Q: What surface of the target does the binder cover?

A: The target is a LytR/AlgR family response regulator transcription factor from Emticicia. The binder, an 87-residue minibinder, lies against several of its strands and the neighbouring loops. All structures and binding outcomes here come from prediction, not laboratory measurement.

Q: These are the starting sequences.

Target: MKTIENIHVGSRTYVPPETIVMIQSDANYSLIYLVNGQKFIVSTCLKILEKRFAVINSFARVHKSFLVNLDYFKSYQEGHFLLENDLICIVSRRKFKRLREDNRVNLLND

Binder: LTERDLETLMRRIFRLSRIVMRLYREEQRRGENNLIPVAFPVSGPEGGAEEEPPGGPVVHIEVRTPEEFMRKAMEAYRRARRALAAQ

Computed backbone of the complex, before any changes:
């Protein structure tokens, strides 16, 4: 069994990327929000994590403070993504338009 | 391990305690009290530029409250200070 699905998120912590809803920058630390509702803090900055998650097609850096797993995208309203677990992040209208044009977000009938 | 490392570790602990406070308040708002895992290095610069895997020791703690975080983080700080004194 290969565990390439687990990504090093810093401080010897490895996480399956499919369990991550979003990663938020707070100063030089990253807050990782999991689909099960757990949150944890690592000392690796978002710039580094963006590079590590670049190989995973569902992840997108949508704002200087947010790296998002688009598999958990629900809707876009007033400059914000609504994600699984009622999580909200900032996404500019221009960035959202580009994600739609690249078929990176699926429009729901909601 | 240097005195500068310990000064940086102390700043790291205070910065992390503020983040833990914010997450703790969010848990209370949701009516929950889940454990918050926190991992941070003992040495090296404050935040950010960690490569895989880090070369030095790392503290891993799980806490439910900011008070618990500070208690456990200060234990780690005291261990690091003793290690510096033993060099």
């Amino acid at each position: 069994m290969k565990t390439i699905e687990n990504i090093h998120v810093g401080s010897r912590t490895y996480v399956p990327p499919e369990t991550i809803v979003m990663i938020q920058s707070d100063a030089n630390y990253s807050l990782i929000y999991l689909v099960n509702g757990q949150k944890f803090i690592v000392s690796t900055c978002l710039k580094i994590l963006e590079k590590r998650f670049a190989v995973i097609n569902s992840f997108a850096r949508v704002h200087k403070s947010f790296l998002v797993n688009l598999d958990y995208f629900k809707s876009y309203q007033e400059g914000h993504f609504l994600l699984e677990n009622d999580l909200i992040c900032i996404v500019s209208r221009r960035k959202f338009k580009r994600l739609r044009e690249d078929n990176r977000v699926n429009l729901l009938n909601d | 391990l240097t005195e500068r490392d310990l000064e940086t570790l102390m700043r790291r602990i205070f910065r992390l305690s503020r983040i833990v406070m914010r997450l703790y308040r969010e848990e209370q708002r949701r009516g929950e009290n889940n454990l918050i895992p926190v991992a941070f290095p003992v040495s090296g610069p404050e935040g950010g530029a960690e490569e895989e895997p880090p070369g030095g020791p790392v503290v891993h703690i799980e806490v439910r409250t900011p008070e618990e975080f500070m208690r456990k983080a200060m234990e780690a700080y005291r261990r690091a200070r003793r290690a510096l004194a033993a060099q």

How do they meet?

A: The binder's first helix rests on target D26, Y29, L31 and I41, and its first strand pairs with the backbone of target I41. A loop and a second strand reach target S11 and R12. Each round is compared with the working design, the best so far, and mutations always refer to the binder.

Q: Round 1 is P41L, at a first-strand proline that grazes target S11 and S43. What happens?

A: It ranks worse, and no reliable pose emerges. With so little contact, the proline may matter mainly for the binder's own shape.

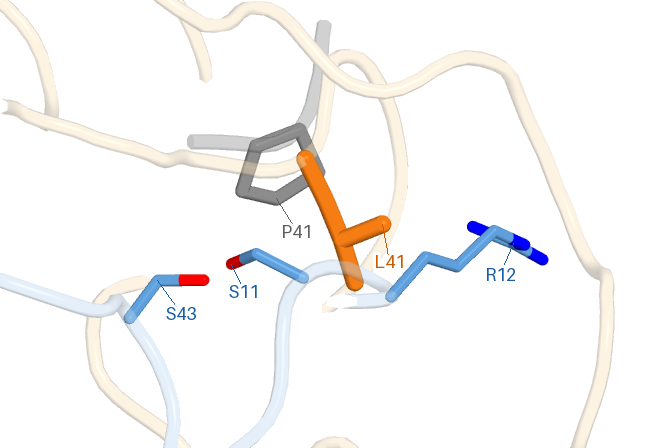
P41L near target S11, R12 and S43, with the old side chain gray, the new one orange and target residues blue. The close-ups each come from a single predicted structure, whose polar contacts are dashed; a bond that most other predictions lack is treated as absent in the text.

Q: Round 2 tries P54R, at a loop proline that brushes target R12.

A: The ranking holds about level. Arginine finds no lasting partner, and binder G48 loses its backbone hydrogen bond to target S43.

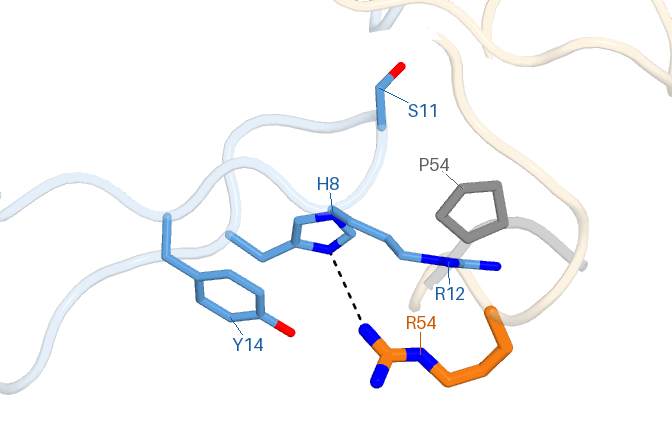
P54R with target H8, S11, R12 and Y14.

Q: In round 3, V38Q replaces a first-strand valine lying against target I41.

A: This ranks worse, with no dependable pose. Valine's compact, branched, nonpolar side chain probably suits both the strand and the isoleucine opposite.

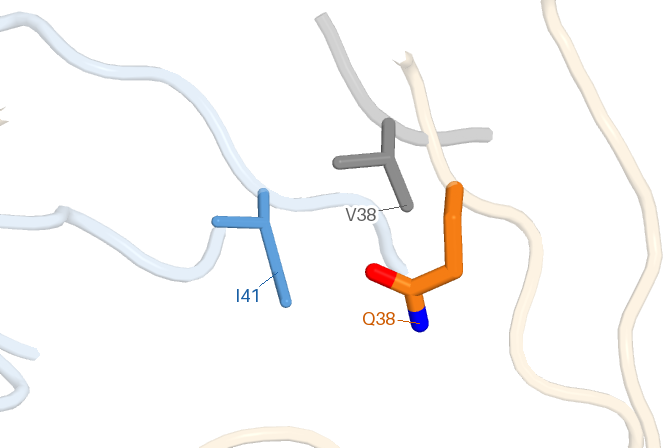
V38Q beside target I41.

Q: What about L16N in round 4? That first-helix leucine rests on target Y29.

A: It ranks worse, and the binder's placement is uncertain. A short polar amide is presumably a poor cover for an aromatic ring.

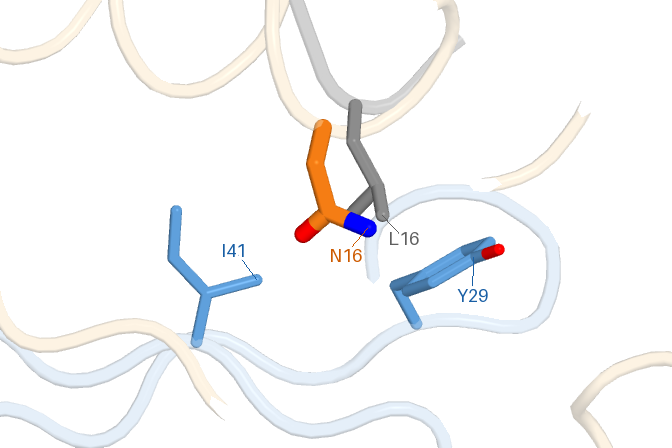
L16N with target Y29 and I41.

Q: Round 5 is H60S. This second-strand histidine hydrogen-bonds to the backbone of target S11.

A: It ranks about the same, though the pose is too uncertain to show whether serine replaces that bond.

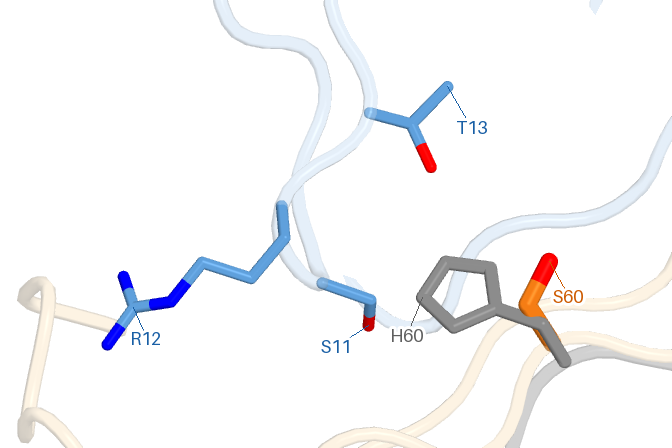
H60S near target S11, R12 and T13.

Q: Round 6 brings G48P, at a loop glycine with backbone hydrogen bonds to target N28 and S43.

A: The variant ranks worse and has no trustworthy pose. Proline lacks a backbone NH and restricts bending, either of which could disrupt those bonds.

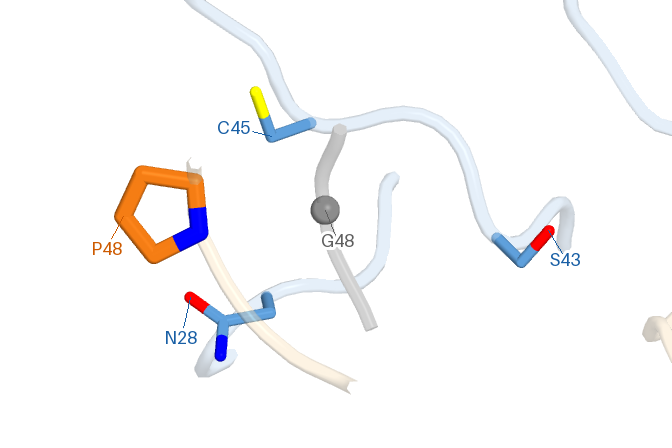
G48P laid onto the earlier design's pose, with target N28, S43 and C45.

Q: Round 7 returns to the valine against target I41, with V38F.

A: Phenylalanine also ranks worse, without a reliable pose. Since both replacements are larger than valine, size and shape seem to matter, and being nonpolar is not enough.

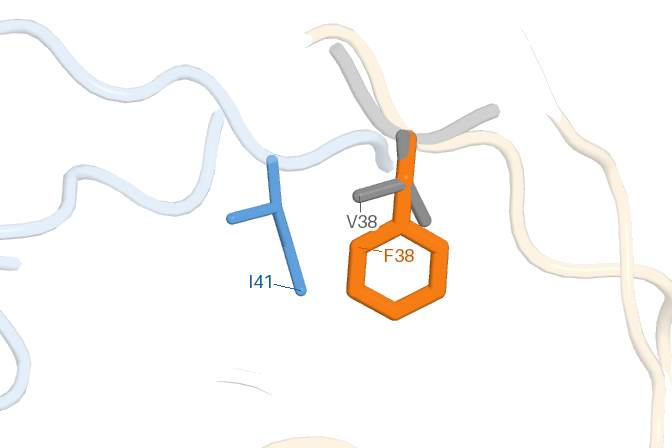
V38F beside target I41.

Q: Round 8 combines A39N+H60R. The first-strand alanine pairs with the backbone of target I41, and the histidine bonds to target S11.

A: The ranking hardly moves. Asparagine keeps the pairing and adds hydrogen bonds to target S11 and T13. Arginine bonds to target T13 and the backbone of S11 and R12, but brings positive charge close to that R12. Binder R15 also leaves target Y29, so gains and costs may cancel.

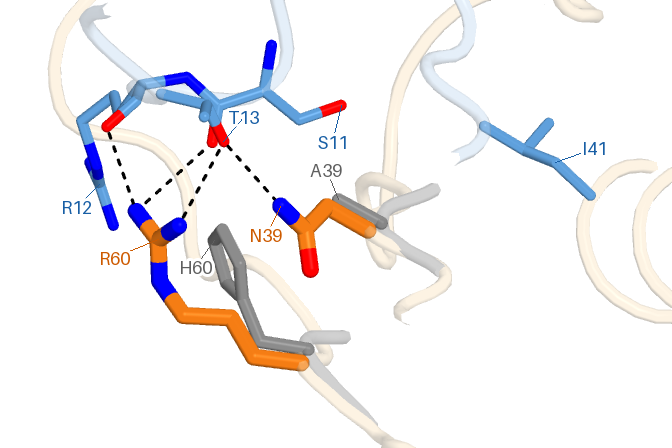
A39N+H60R with target S11, R12, T13 and I41.

Q: Round 9 is P54Q, again at the proline brushing target R12.

A: It comes out about even. Glutamine makes the same faint contact, and both results here suggest a tolerant position.

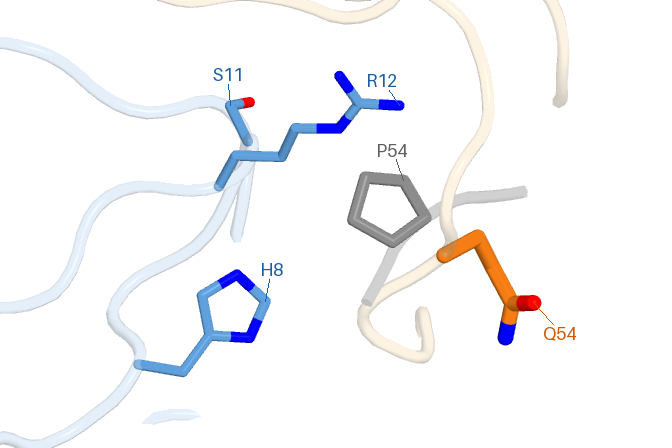
P54Q near target H8, S11 and R12.

Q: Round 10 makes R12L+I19N in the first helix. The arginine lies on target Y29, and the isoleucine on target D26, Y29, L31 and I41.

A: The pair ranks worse, leaving no clear pose. Putting a polar residue into that largely nonpolar patch is a plausible cause, but the two mutations cannot be separated.

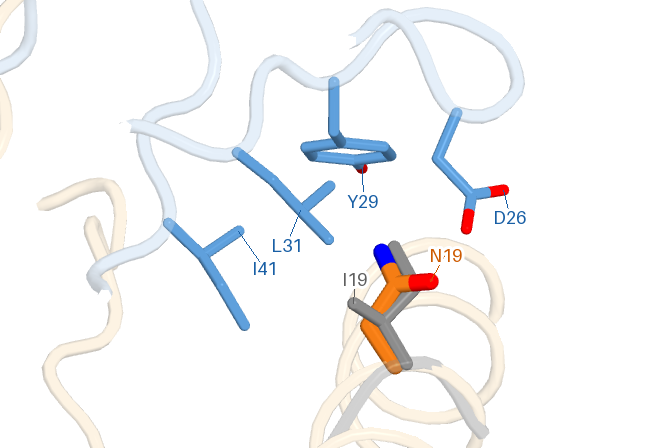
I19N laid onto the earlier design's pose, with target D26, Y29, L31 and I41.

Q: Round 11 is E27Q+A39H. The first-helix glutamate forms a salt bridge with target K39, and the alanine pairs with target I41.

A: This ranks far better and becomes the working design. Glutamine has no stable contact. Histidine sits against target T13, hydrogen-bonds to it, and makes backbone bonds with target I41 and S43. Binder H60 also gains a bond to target T13. The extra bonding might help, but this round cannot credit either mutation alone.

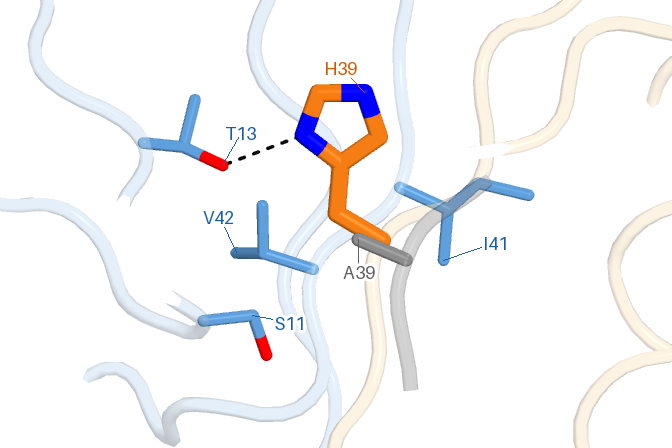
A39H with target S11, T13, I41 and V42.

Q: Round 12 tries G48E+E50I in the loop. The glycine now only skims target S43, T44, C45 and I48, and the glutamate skims target I48.

A: There is no real change in rank. Neither new residue holds a contact, so there was probably little to lose.

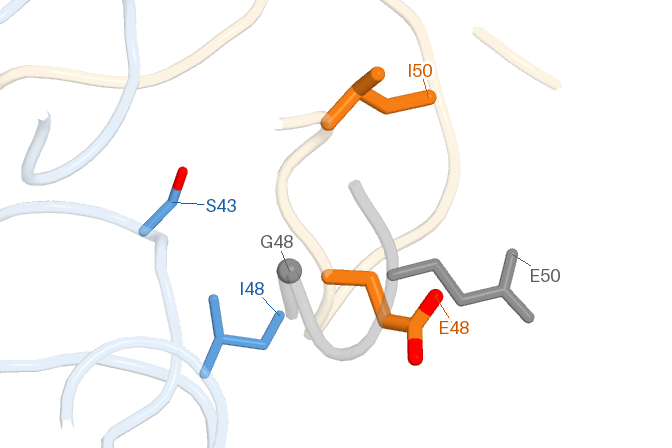
G48E+E50I near target S43 and I48.

Q: In round 13, P37I replaces a first-strand proline that lies against target Q38 and F40 and pairs with the backbone of target I41.

A: It ranks better and is carried forward. Isoleucine stays against target F40 and makes backbone bonds with both K39 and I41. It supplies the NH that proline lacks, which likely extends the strand pairing. Binder Q27 now engages target K39, and binder R30 bonds to the backbone of target N85. Meanwhile binder R15 loses target Y29, binder H39 its bond to S43, and binder E52 its bond to S11.

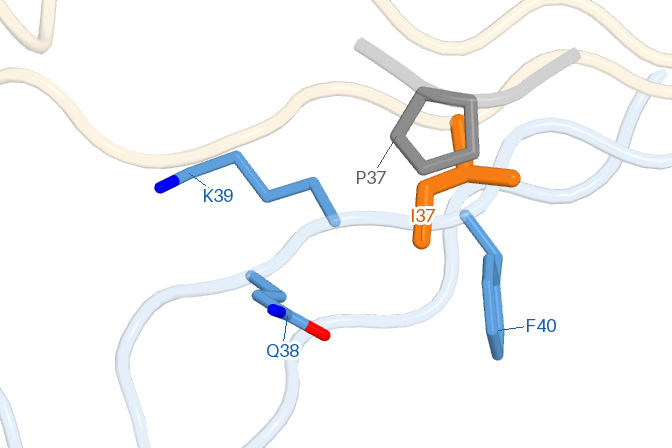
P37I with target Q38, K39 and F40.

Q: Round 14 is T8R+G47E. The first-helix threonine has no regular contact, and the loop glycine grazes target N28, Y29 and S43.

A: The rank is essentially unchanged. Arginine finds no partner and glutamate only brushes target N28 and S43, although binder E46 gains a hydrogen bond to target Y29.

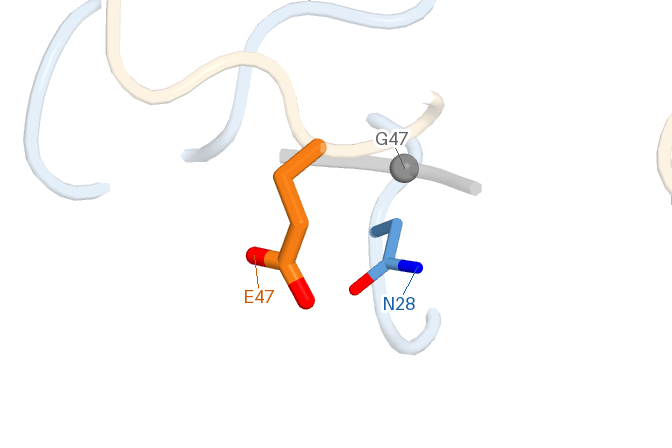
G47E beside target N28.

Q: Round 15 restores alanine with H39A. The histidine currently touches and hydrogen-bonds to target T13, and pairs with target I41.

A: Alanine ranks better, giving a new working design. The backbone pairing survives, and binder E52 settles against target S11, bonding to its side chain and backbone. The smaller residue may leave the loop room to approach. Histidine is therefore unnecessary in this setting, hinting that E27Q contributed to the earlier gain.

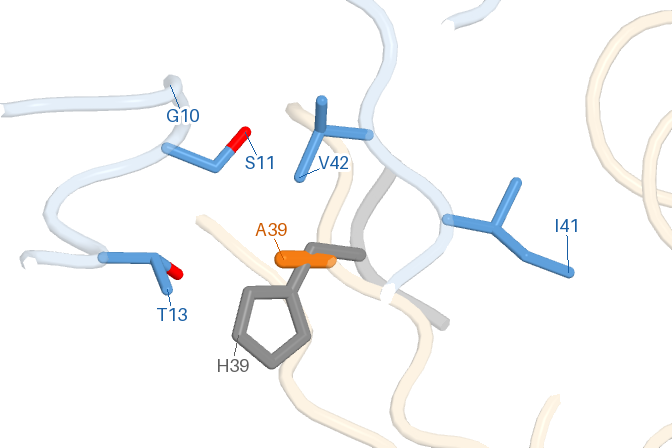
H39A with target G10, S11, T13, I41 and V42.

Q: Round 16 is H60E. That histidine now bonds to target T13 and the backbone of target S11.

A: It ranks worse. Glutamate only grazes target T13 and F40. Binder R12 leaves target Y29, binder E51 loses a salt bridge to target R52, and binder E52 loses a bond to S11, though binder G48 gains one to N28. Unlike histidine, serine or arginine, glutamate's side chain cannot ordinarily donate a hydrogen bond, which may be the difficulty.

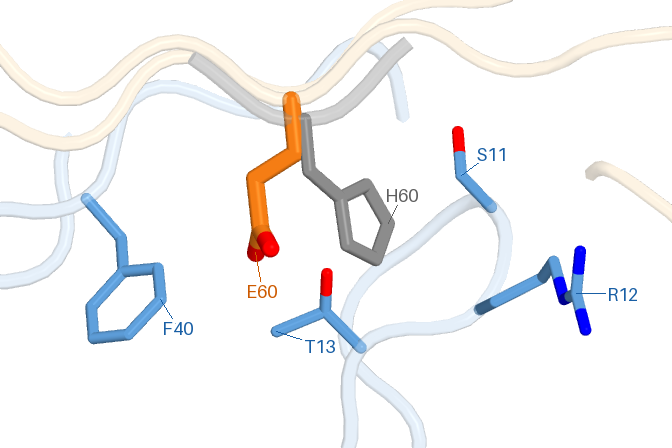
H60E with target S11, R12, T13 and F40.

Q: Round 17 tries P57L, at a loop proline in light contact with target R12.

A: The two rank about equally. Leucine touches that arginine just as lightly.

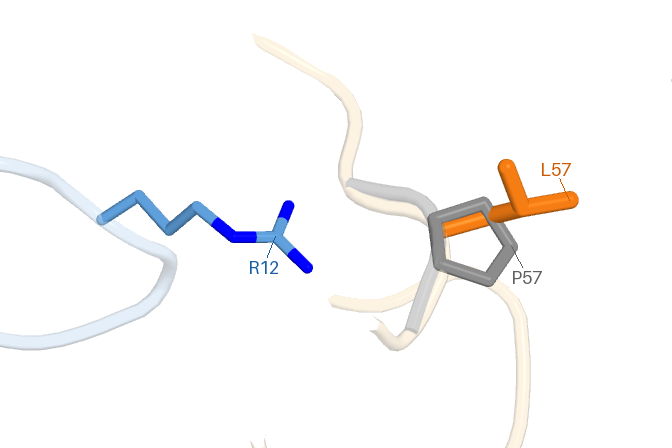
P57L beside target R12.

Q: Round 18 is A49K, at a loop alanine that skims target C45 and I48.

A: The ranking stays much as it was. Lysine reaches target N28 and lies against it, apparently adding little.

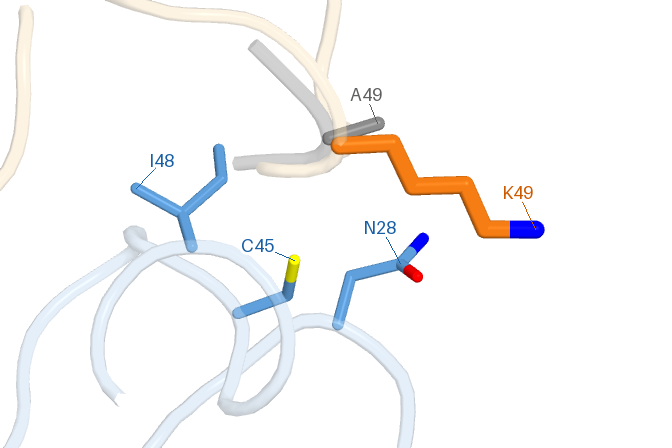
A49K with target N28, C45 and I48.

Q: Round 19 pairs E46F+G55E in the loop. The glutamate brushes target Y29, and the glycine target R12.

A: The result is roughly a tie. Phenylalanine's backbone bonds to target Y29, while the new glutamate only grazes target R12. Binder P53 and P54 gain contacts with target H8, S11 and R12, but binder E52 loses its bonds to S11, so the loop seems to trade one set of contacts for another.

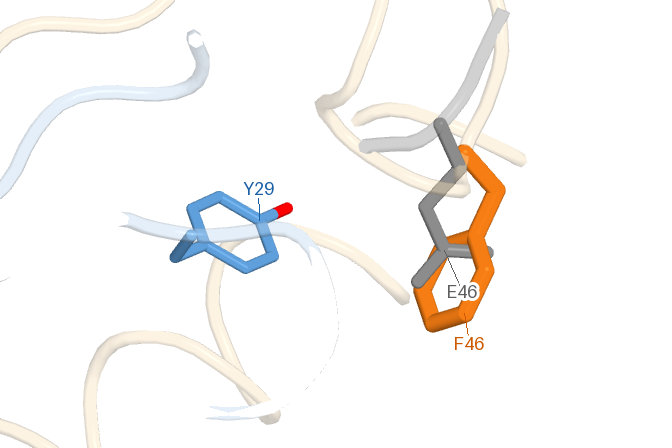
E46F beside target Y29.

Q: Which design is best overall?

A: The one from round 15, which differs from the start by E27Q+P37I. It ranks far better than the start, with a confidently predicted interface.

Its sequence: LTERDLETLMRRIFRLSRIVMRLYREQQRRGENNLIIVAFPVSGPEGGAEEEPPGGPVVHIEVRTPEEFMRKAMEAYRRARRALAAQ

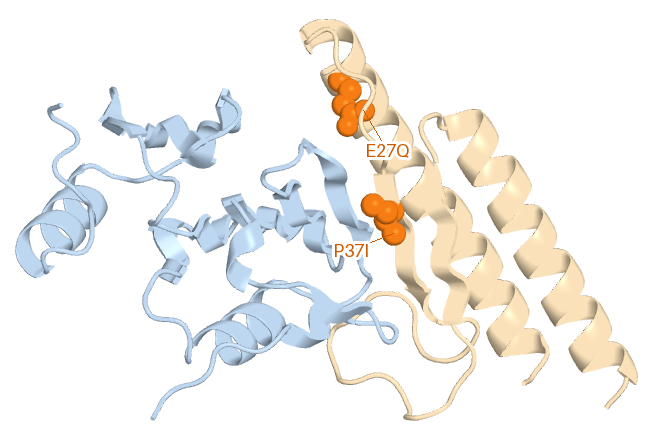
The final complex, with the target pale blue, the binder pale orange and side chains that differ from the start as orange spheres.

Q: What does this target want from a binder?

A: The predictions favor a strand paired with the backbone of target K39 and I41. That means isoleucine over proline at binder 37, against target F40, compact valine at 38, and alanine over histidine at 39. On the helix, they favor nonpolar L16 and probably I19 and L23 over the patch formed by target Y29, L31 and I41. Binder R22 pairs with target D26, and neutral Q27 bonds to target K39, though that mutation is never tested alone. Near target S11 and T13, a hydrogen-bond donor appears preferable at binder 60.

The binder changes they disfavor are larger residues at 38, asparagine at 16, glutamate at 60, proline at 48, and leucine in place of P41. Most loop mutations at glancing contacts make little predicted difference, even when they add an interaction.